Substitutions in a nanobody against an HTH hxlR-type domain-containing protein

The target is an HTH hxlR-type domain-containing protein: MATPHFHIPQAARDVYSASCPCRLVLDLLADKWSALALGALEAGPVRFGAIKTRLDGISPKVLTAVLRRLEKNELITRTIYPAVPLHVEYELTDLGRDACVPLGSLLSWVEDNVERFPDLP

The starting binder is a nanobody (VHH): QLQLVESGGGLVQAGGSLRLSCTASGSIGDAGWFRQGPGKEREFVAVISDSGGYTYYVDSVKGRFTISRDNAKNTLYLQMNSLKSEDTAVYYCAAQDEDNLAKFYWGKGTRVTVSS

Backbone model:
């Protein structure tokens, strides 16, 4: 069943309002593993195992939850390959590629500035 | 670890029908049926997505076989109609654990023999 799509007036889009749906989008994209998973798909379709390997430290259970959440929000799609054995590849949608632009900037900034945070656990 | 058990295999005359079932020990994601004929390698037969919204079949079974699923019962089905002698094989199901997409698990197989 398709979700209804309503136009939200520009004046109602306020990330500082607890009732703005934009907060839910922020919660989704600001999740560490979600941001990293989207970045891992930038170069093209990737299998689960390759995503997991690149996201060093993620468990299969957490990656499964991340990928299902990203798919539910139409940031990624998957293709089932009818082979022996079956496998699945994940790919960014147009929306997912658009989201990768600001997220990529954030990830680059973090990499460039990590030494400025000396008290990390 | 996801466990899969096939059932419904047996002896059937050419032109007949048979329905295979595959029951999983937990919720299953994407899943499919495979078969291995005498002296042959295991081959793909059919696949169904986790919601059932996408299906795909090898050309040799299109129009004769129907894959389906009942997610409330963690069960995958293969309805086989208009059976031919070349459909004789051990049939295997394979499925993902819905809570762990890392790999597909195999069942132990069920034998189907189509007599002419």
């Amino acid at each position: 069943m398709a979700t209804p799509h309503f136009h939200i007036p520009q004046a109602a889009r306020d990330v500082y309002s607890a009732s703005c749906p934009c907060r839910l989008v922020l919660d989704l994209l600001a999740d560490k593993w979600s941001a990293l998973a989207l970045g891992a798909l930038e170069a093209g379709p990737v299998r689960f195992g390759a995503i997991k390997t690149r996201l060093d430290g993620i468990s299969p259970k957490v990656l499964t939850a991340v990928l299902r959440r990203l798919e539910k929000n139409e940031l990624i799609t998957r293709t089932i390959y009818p082979a022996v054995p079956l496998h699945v590849e994940y790919e960014l949608t147009d929306l997912g590629r658009d989201a990768c632009v600001p997220l990529g900037s954030l990830l680059s900034w973090v990499e460039d500035n990590v030494e400025r945070f000396p008290d990390l656990p | 670890q996801l466990q899969l058990v096939e059932s419904g295999g047996g002896l059937v005359q050419a032109g007949g029908s048979l329905r295979l079932s595959c029951t999983a020990s937990g919720s299953i994601g994407d899943a499919g049926w495979f078969r291995q004929g005498p002296g042959k390698e295991r081959e793909f037969v059919a696949v169904i997505s986790d919601s059932g919204g996408y299906t795909y079949y090898v050309d040799s079974v299109k129009g004769r076989f129907t894959i389906s699923r009942d997610n409330a019962k963690n069960t995958l089905y293969l309805q086989m109609n208009s059976l031919k002698s070349e459909d004789t094989a051990v049939y295997y199901c394979a499925a993902q654990d819905e809570d762990n997409l890392a790999k597909f698990y195999w069942g132990k197989g069920t034998r189907v023999t189509v007599s002419s």

Residues are numbered sequentially along each chain, not by an antibody scheme. The target site combines helix residues (F48, P60, K61, T64, R68, E71), strand residues (R78, I80, Y81, V88, Y90) and a nonpolar loop (P82, A83, V84, P85, L86). All structures and binding effects here are inferred by computation, and none has been measured. Each candidate is compared with the parent sequence, meaning the best design so far.

1. Binder V47, at the base of CDR2, rests against target L86. What happens when V47->W puts a much larger side chain there? Result: Predicted affinity falls, and the parent sequence stays. W47 reaches target I80 as well as L86, but contacts shift elsewhere, and the losses include the salt bridge from binder D50 to target R78. The bulky ring probably displaces the binder.

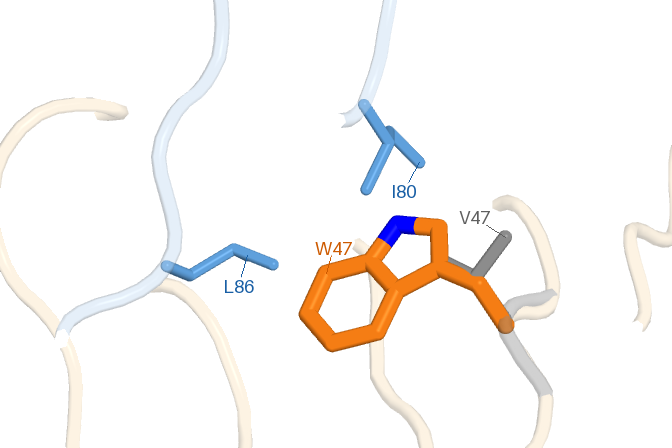
V47->W near target I80 and L86, with the old binder laid onto the new pose, the old side chain gray, the new one orange and target residues blue. These views use one predicted model apiece and draw its polar contacts as dashes; the text counts only contacts that most of the models share.

2. Binder G32, at the end of CDR1, only grazes target L86. How does G32->R fare? Result: It is predicted to be damaging. R32 packs against L86, but binder F44 and V47 lose their hold on that leucine. A long, charged side chain seems to crowd out better-suited nonpolar partners.

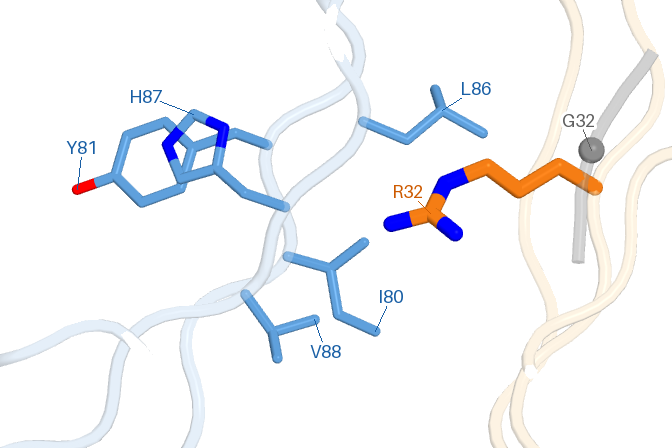
G32->R with target I80, Y81, L86, H87 and V88.

3. Return to binder V47 and its contact with target L86. What does one more carbon, through V47->L, do? Result: Predicted affinity rises, and this candidate becomes the parent sequence. L47 touches target I80, P82 and L86, while binder F34 and F104 gain target P85 and binder R42 gains target V84. Leucine likely fills this hydrophobic space better than valine, without the bulk of tryptophan.

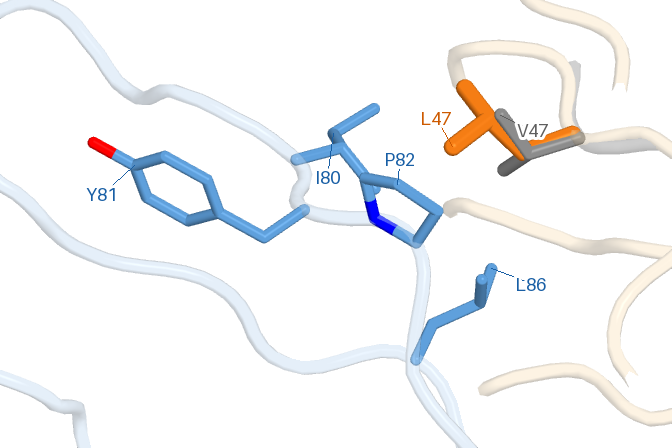
V47->L with target I80, Y81, P82 and L86.

4. Binder D30, in CDR1, forms a salt bridge with target R78 and lies against I80. What follows from D30->E, with the same charge on a longer arm? Result: A large predicted loss. E30 touches target R78, I80 and V88 but forms no salt bridge, and binder D50 ends up near the like charge of target E71. The placement of the carboxylate appears to matter.

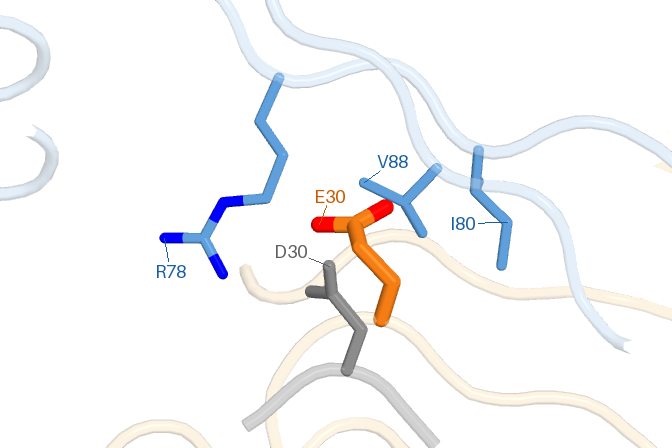
D30->E with target R78, I80 and V88.

5. What about D30->N, which keeps the shape of the binder residue paired with target R78 but removes its charge? Result: It is predicted to destabilize the complex severely. No reliable pose emerges, so new contacts cannot be read. Together with the glutamate candidate, this suggests that both the charge and the length of aspartate count.

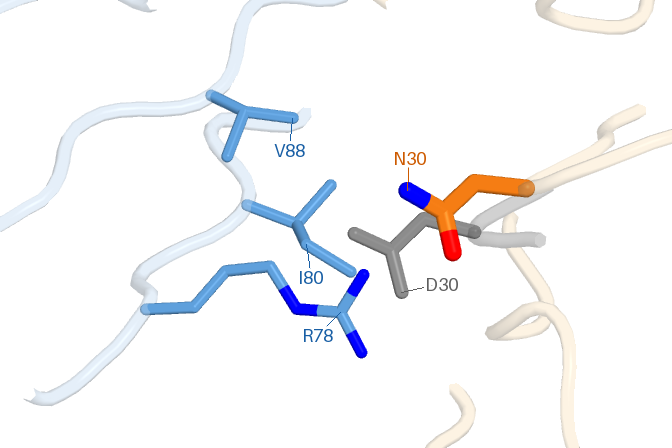
D30->N with target R78, I80 and V88.

6. Binder G29, also in CDR1, has only marginal contact with target R68. What should we expect when G29->E places an acid near that arginine? Result: Predicted affinity falls sharply. The binding arrangement is too uncertain for contacts to explain why. One possibility is that another acid near binder D30 and D50 concentrates too much negative charge.

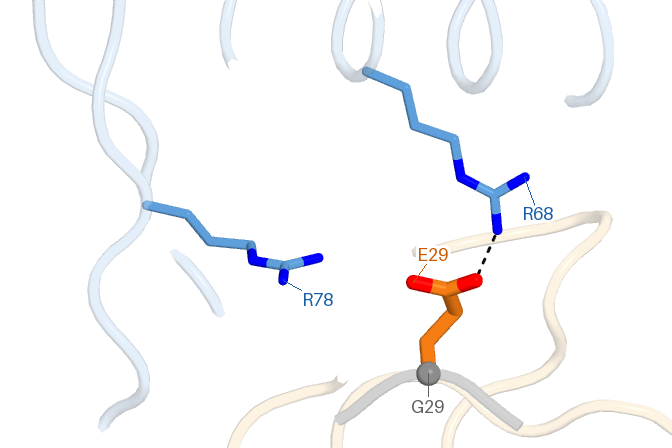
G29->E with target R68 and R78.

7. Binder N100, in CDR3, brushes target P60 and T64. How does the complex respond to N100->D? Result: The substitution is predicted to be damaging. D100 packs against P60, but binder L101 loses its backbone hydrogen bond to target T64 and its contact with R68. The added charge may reposition this already acidic loop along the target helix.

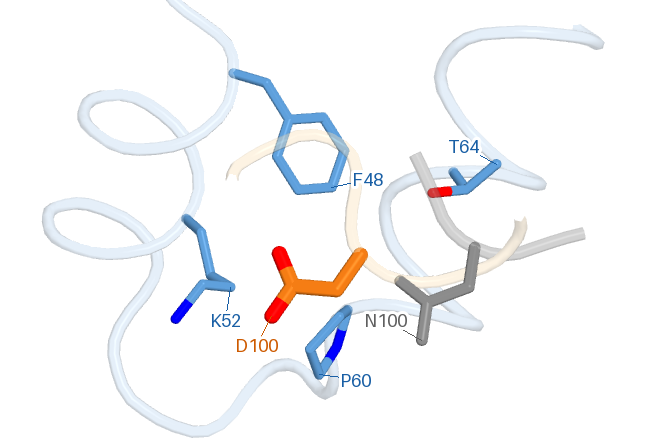
N100->D with target F48, K52, P60 and T64.

8. Binder A102, further along CDR3, sits against target F48. What does an aromatic ring do in A102->F? Result: It is predicted to be tolerated, with about the same affinity, and the parent sequence keeps alanine. F102 touches F48 and also target K52, but the extra contact apparently brings no net benefit.

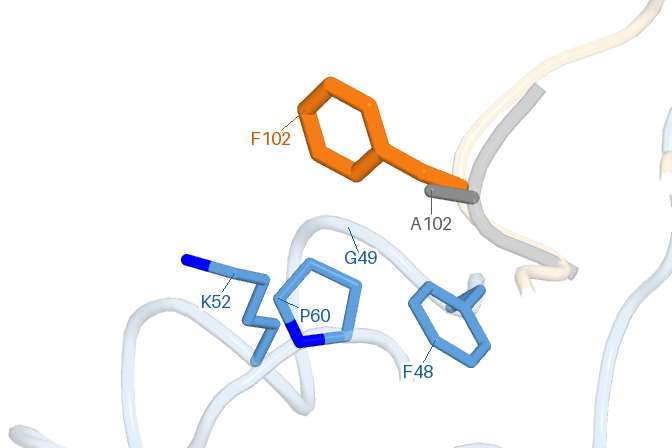
A102->F with target F48, G49, K52 and P60.

9. Binder G32 still hardly reaches target L86. What if G32->I offers that leucine a hydrophobic partner? Result: Predicted affinity falls. I32 meets L86, but binder F34 and F44 lose it, and F34 also loses target P85. As with arginine, the new side chain seems to compete with existing packing.

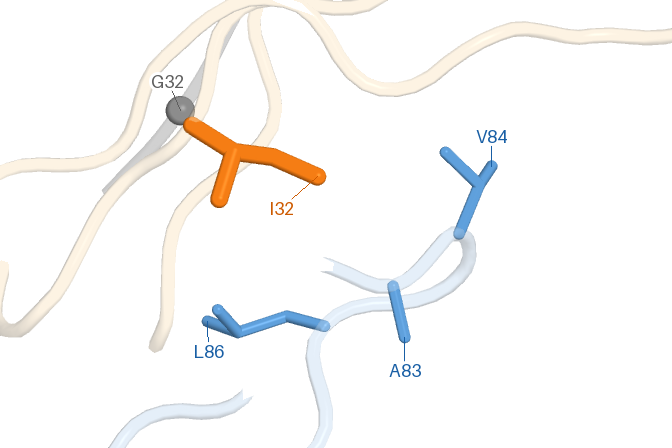
G32->I with target A83, V84 and L86.

10. And what of G32->A, which adds just a methyl group to the binder at this faint contact with target L86? Result: A predicted loss. A32 touches L86, while binder F44, F34 and R42 lose target L86, P85 and V84, respectively. Since small, branched and charged replacements all fare worse, glycine probably leaves room that the target loop needs.

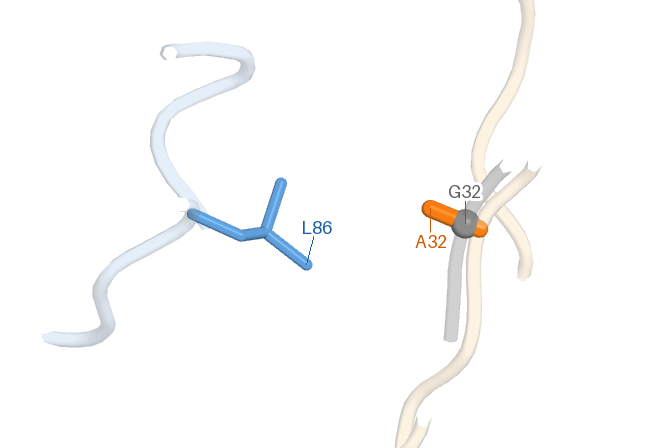
G32->A with target L86.

11. Binder D50, in CDR2, forms salt bridges with target R68 and R78. How does the small, neutral side chain of D50->S compare? Result: It is predicted to be strongly damaging. S50 scarcely reaches R78, and binder contacts with target V84 and P85 thin out. A hydroxyl apparently cannot replace a negative charge beside these arginines.

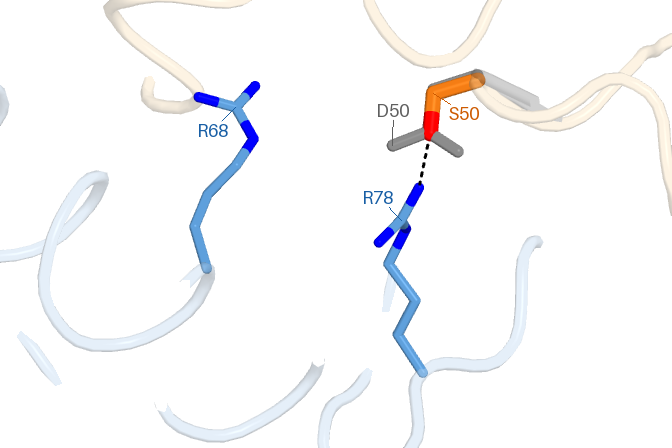
D50->S with target R68 and R78.

12. Next door, binder S49 makes glancing contact with target I80. What comes of presenting a large nonpolar ring through S49->F? Result: Predicted affinity drops steeply. Without a dependable model of the complex, the cause remains open, although there may simply be no room for a ring beside binder D50.

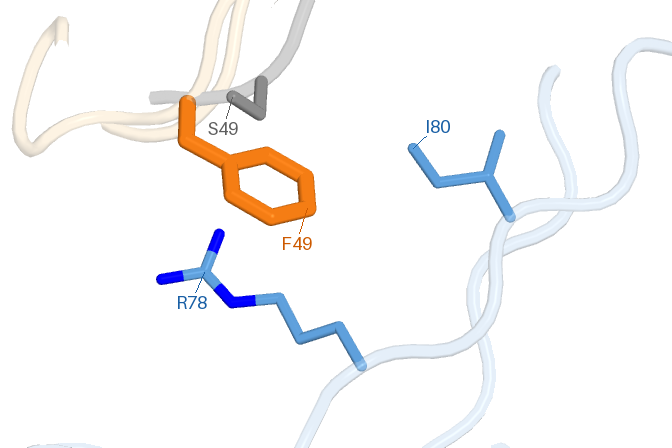
S49->F with target R78 and I80.

13. What happens when D50->K reverses the binder charge that pairs with target R68 and R78? Result: The candidate is predicted to destabilize the complex greatly, and the binder cannot be placed with confidence. Lysine would forfeit the salt bridges and likely repel the arginines, which fits the need for an acid suggested by serine.

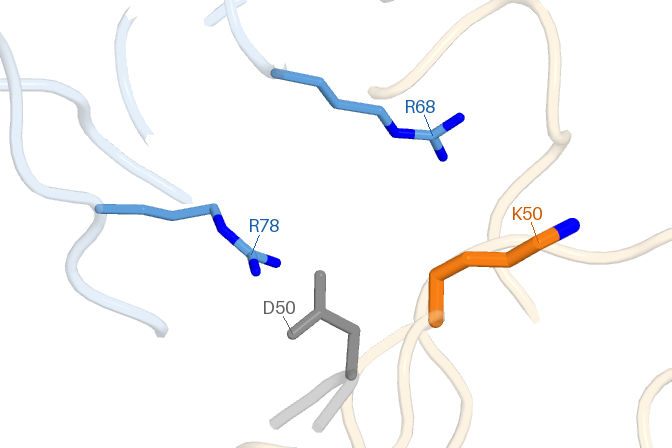
D50->K with target R68 and R78.

14. Binder Y56, on the strand leaving CDR2, leans on target P82. What is the effect of removing its hydroxyl with Y56->F? Result: Predicted affinity is essentially unchanged, and tyrosine stays in the parent sequence. F56 keeps the contact with P82, suggesting that the ring does the work and the hydroxyl adds little.

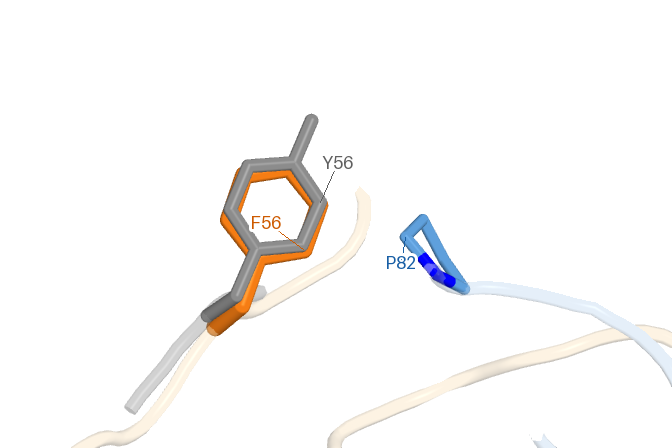
Y56->F with target P82.

15. In the parent sequence, binder E98 of CDR3 makes a backbone hydrogen bond and a salt bridge with target R68. Where does E98->A leave us? Result: It is predicted to be advantageous, and the parent sequence now carries V47->L/E98->A. A98 gives up the salt bridge and keeps the backbone bond, so the contacts do not explain the gain. Perhaps the ion pair does not repay the cost of immobilizing glutamate and stripping away its water.

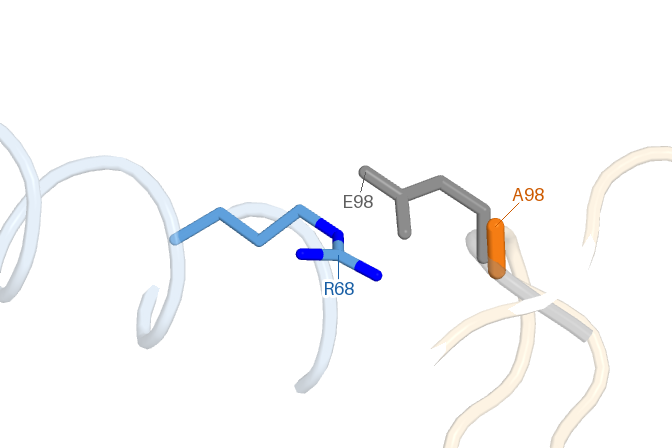
E98->A with target R68.

16. Binder G29 offers almost no surface to target R68. How does G29->F turn out? Result: It is predicted to stabilize the complex and joins the parent sequence. F29 packs against target R68 and R78, while binder D50 loses its salt bridge to R68 and keeps the one to R78. Aromatic rings can stack on the flat, charged ends of arginines, which may explain why phenylalanine suits a position where glutamate does not.

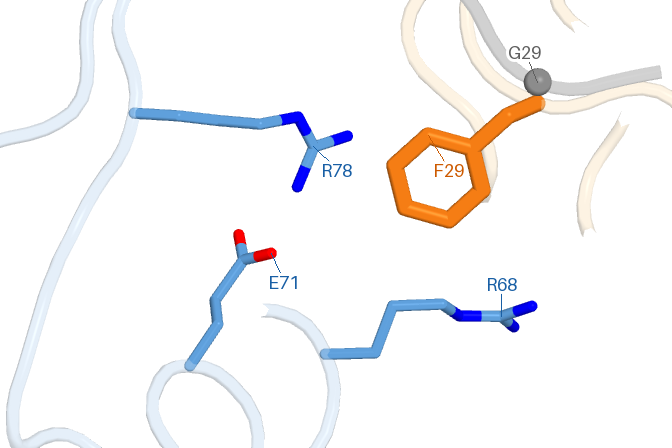
G29->F with target R68, E71 and R78.

17. Binder N100 now lightly touches target P60, K61 and T64. With one acid fewer in CDR3, what does N100->D do this time? Result: A large predicted loss, with no trustworthy pose to account for it. Aspartate is disfavored in both backgrounds, so repulsion from binder E98 is unlikely to be the whole explanation.

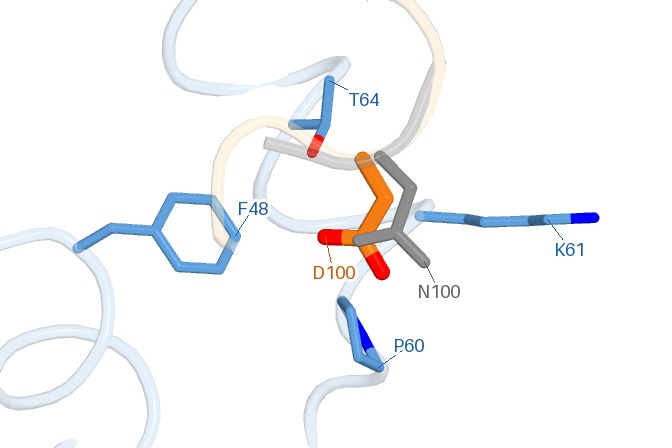
N100->D, laid onto the earlier design's pose, with target F48, P60, K61 and T64.

18. Binder Y56 still lies against target P82. How does a smaller, branched side chain serve in Y56->V? Result: Predicted affinity falls a long way. V56 still touches P82, but binder F34 and F104 lose target P85. Given that phenylalanine is tolerated in an earlier parent sequence, an aromatic ring here probably helps seat the whole target loop.

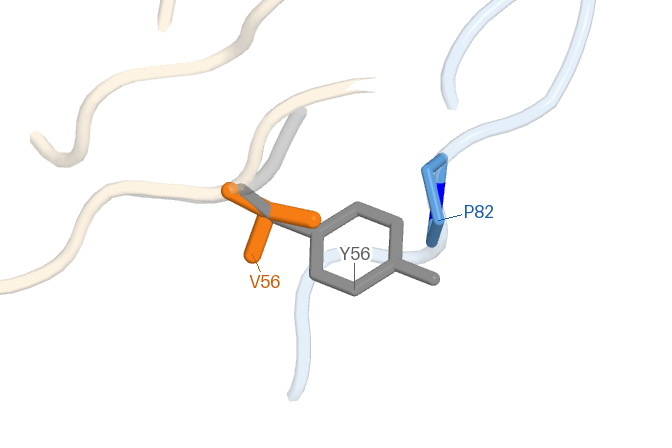
Y56->V with target P82.

19. Binder D30 pairs with target R78 and also touches the nonpolar I80. What is the balance when D30->L makes it hydrophobic? Result: It is predicted to be severely damaging, and no well-defined complex emerges. Leucine cannot form the salt bridge, the likely shortcoming it shares with asparagine and the modelled glutamate.

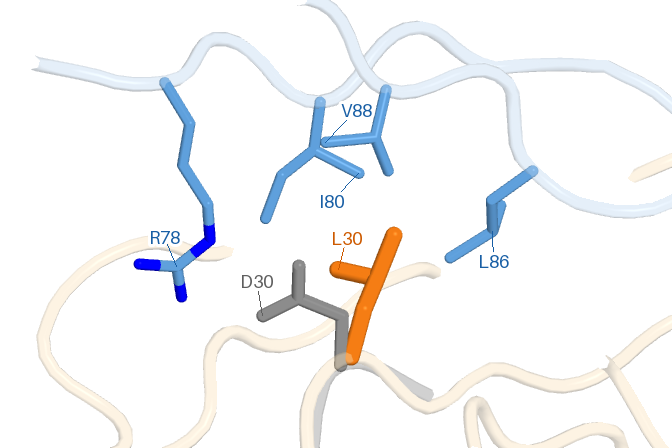
D30->L, laid onto the earlier design's pose, with target R78, I80, L86 and V88.

The best design carries G29->F/V47->L/E98->A, with a confidently modelled interface and a large predicted gain over the start: QLQLVESGGGLVQAGGSLRLSCTASGSIFDAGWFRQGPGKEREFVALISDSGGYTYYVDSVKGRFTISRDNAKNTLYLQMNSLKSEDTAVYYCAAQDADNLAKFYWGKGTRVTVSS

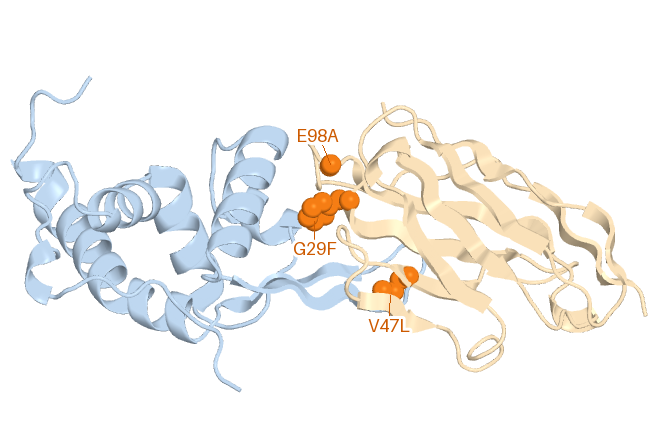
The whole final complex, with the target pale blue, the binder pale orange and the side chains that differ from the start as orange spheres.

What, then, does this target want from a binder? Around target R78, the predictions favor aspartates at binder positions 30 and 50, each making a salt bridge, and an aromatic ring at 29 lying against target R68 and R78. Along the target helices, they favor alanine over glutamate at binder position 98, where the backbone supplies the hydrogen bond to R68. Binder L101 and A102 cover target F48, and alanine is enough at 102.

For the nonpolar stretch from target I80 to V88, the predictions favor closely fitted packing: leucine at binder position 47, an aromatic ring at 56 and glycine at 32. Binder F34, R42, F44, F104 and W106 also surround the target loop in the model, although no candidate tests them.

The predictions disfavor replacing binder D30 or D50, adding acids at 29 or 100, putting large rings at 47 or 49, shrinking 56 to valine and giving 32 a side chain. A new contact is often a poor trade here when it displaces the packing and salt bridges already in place.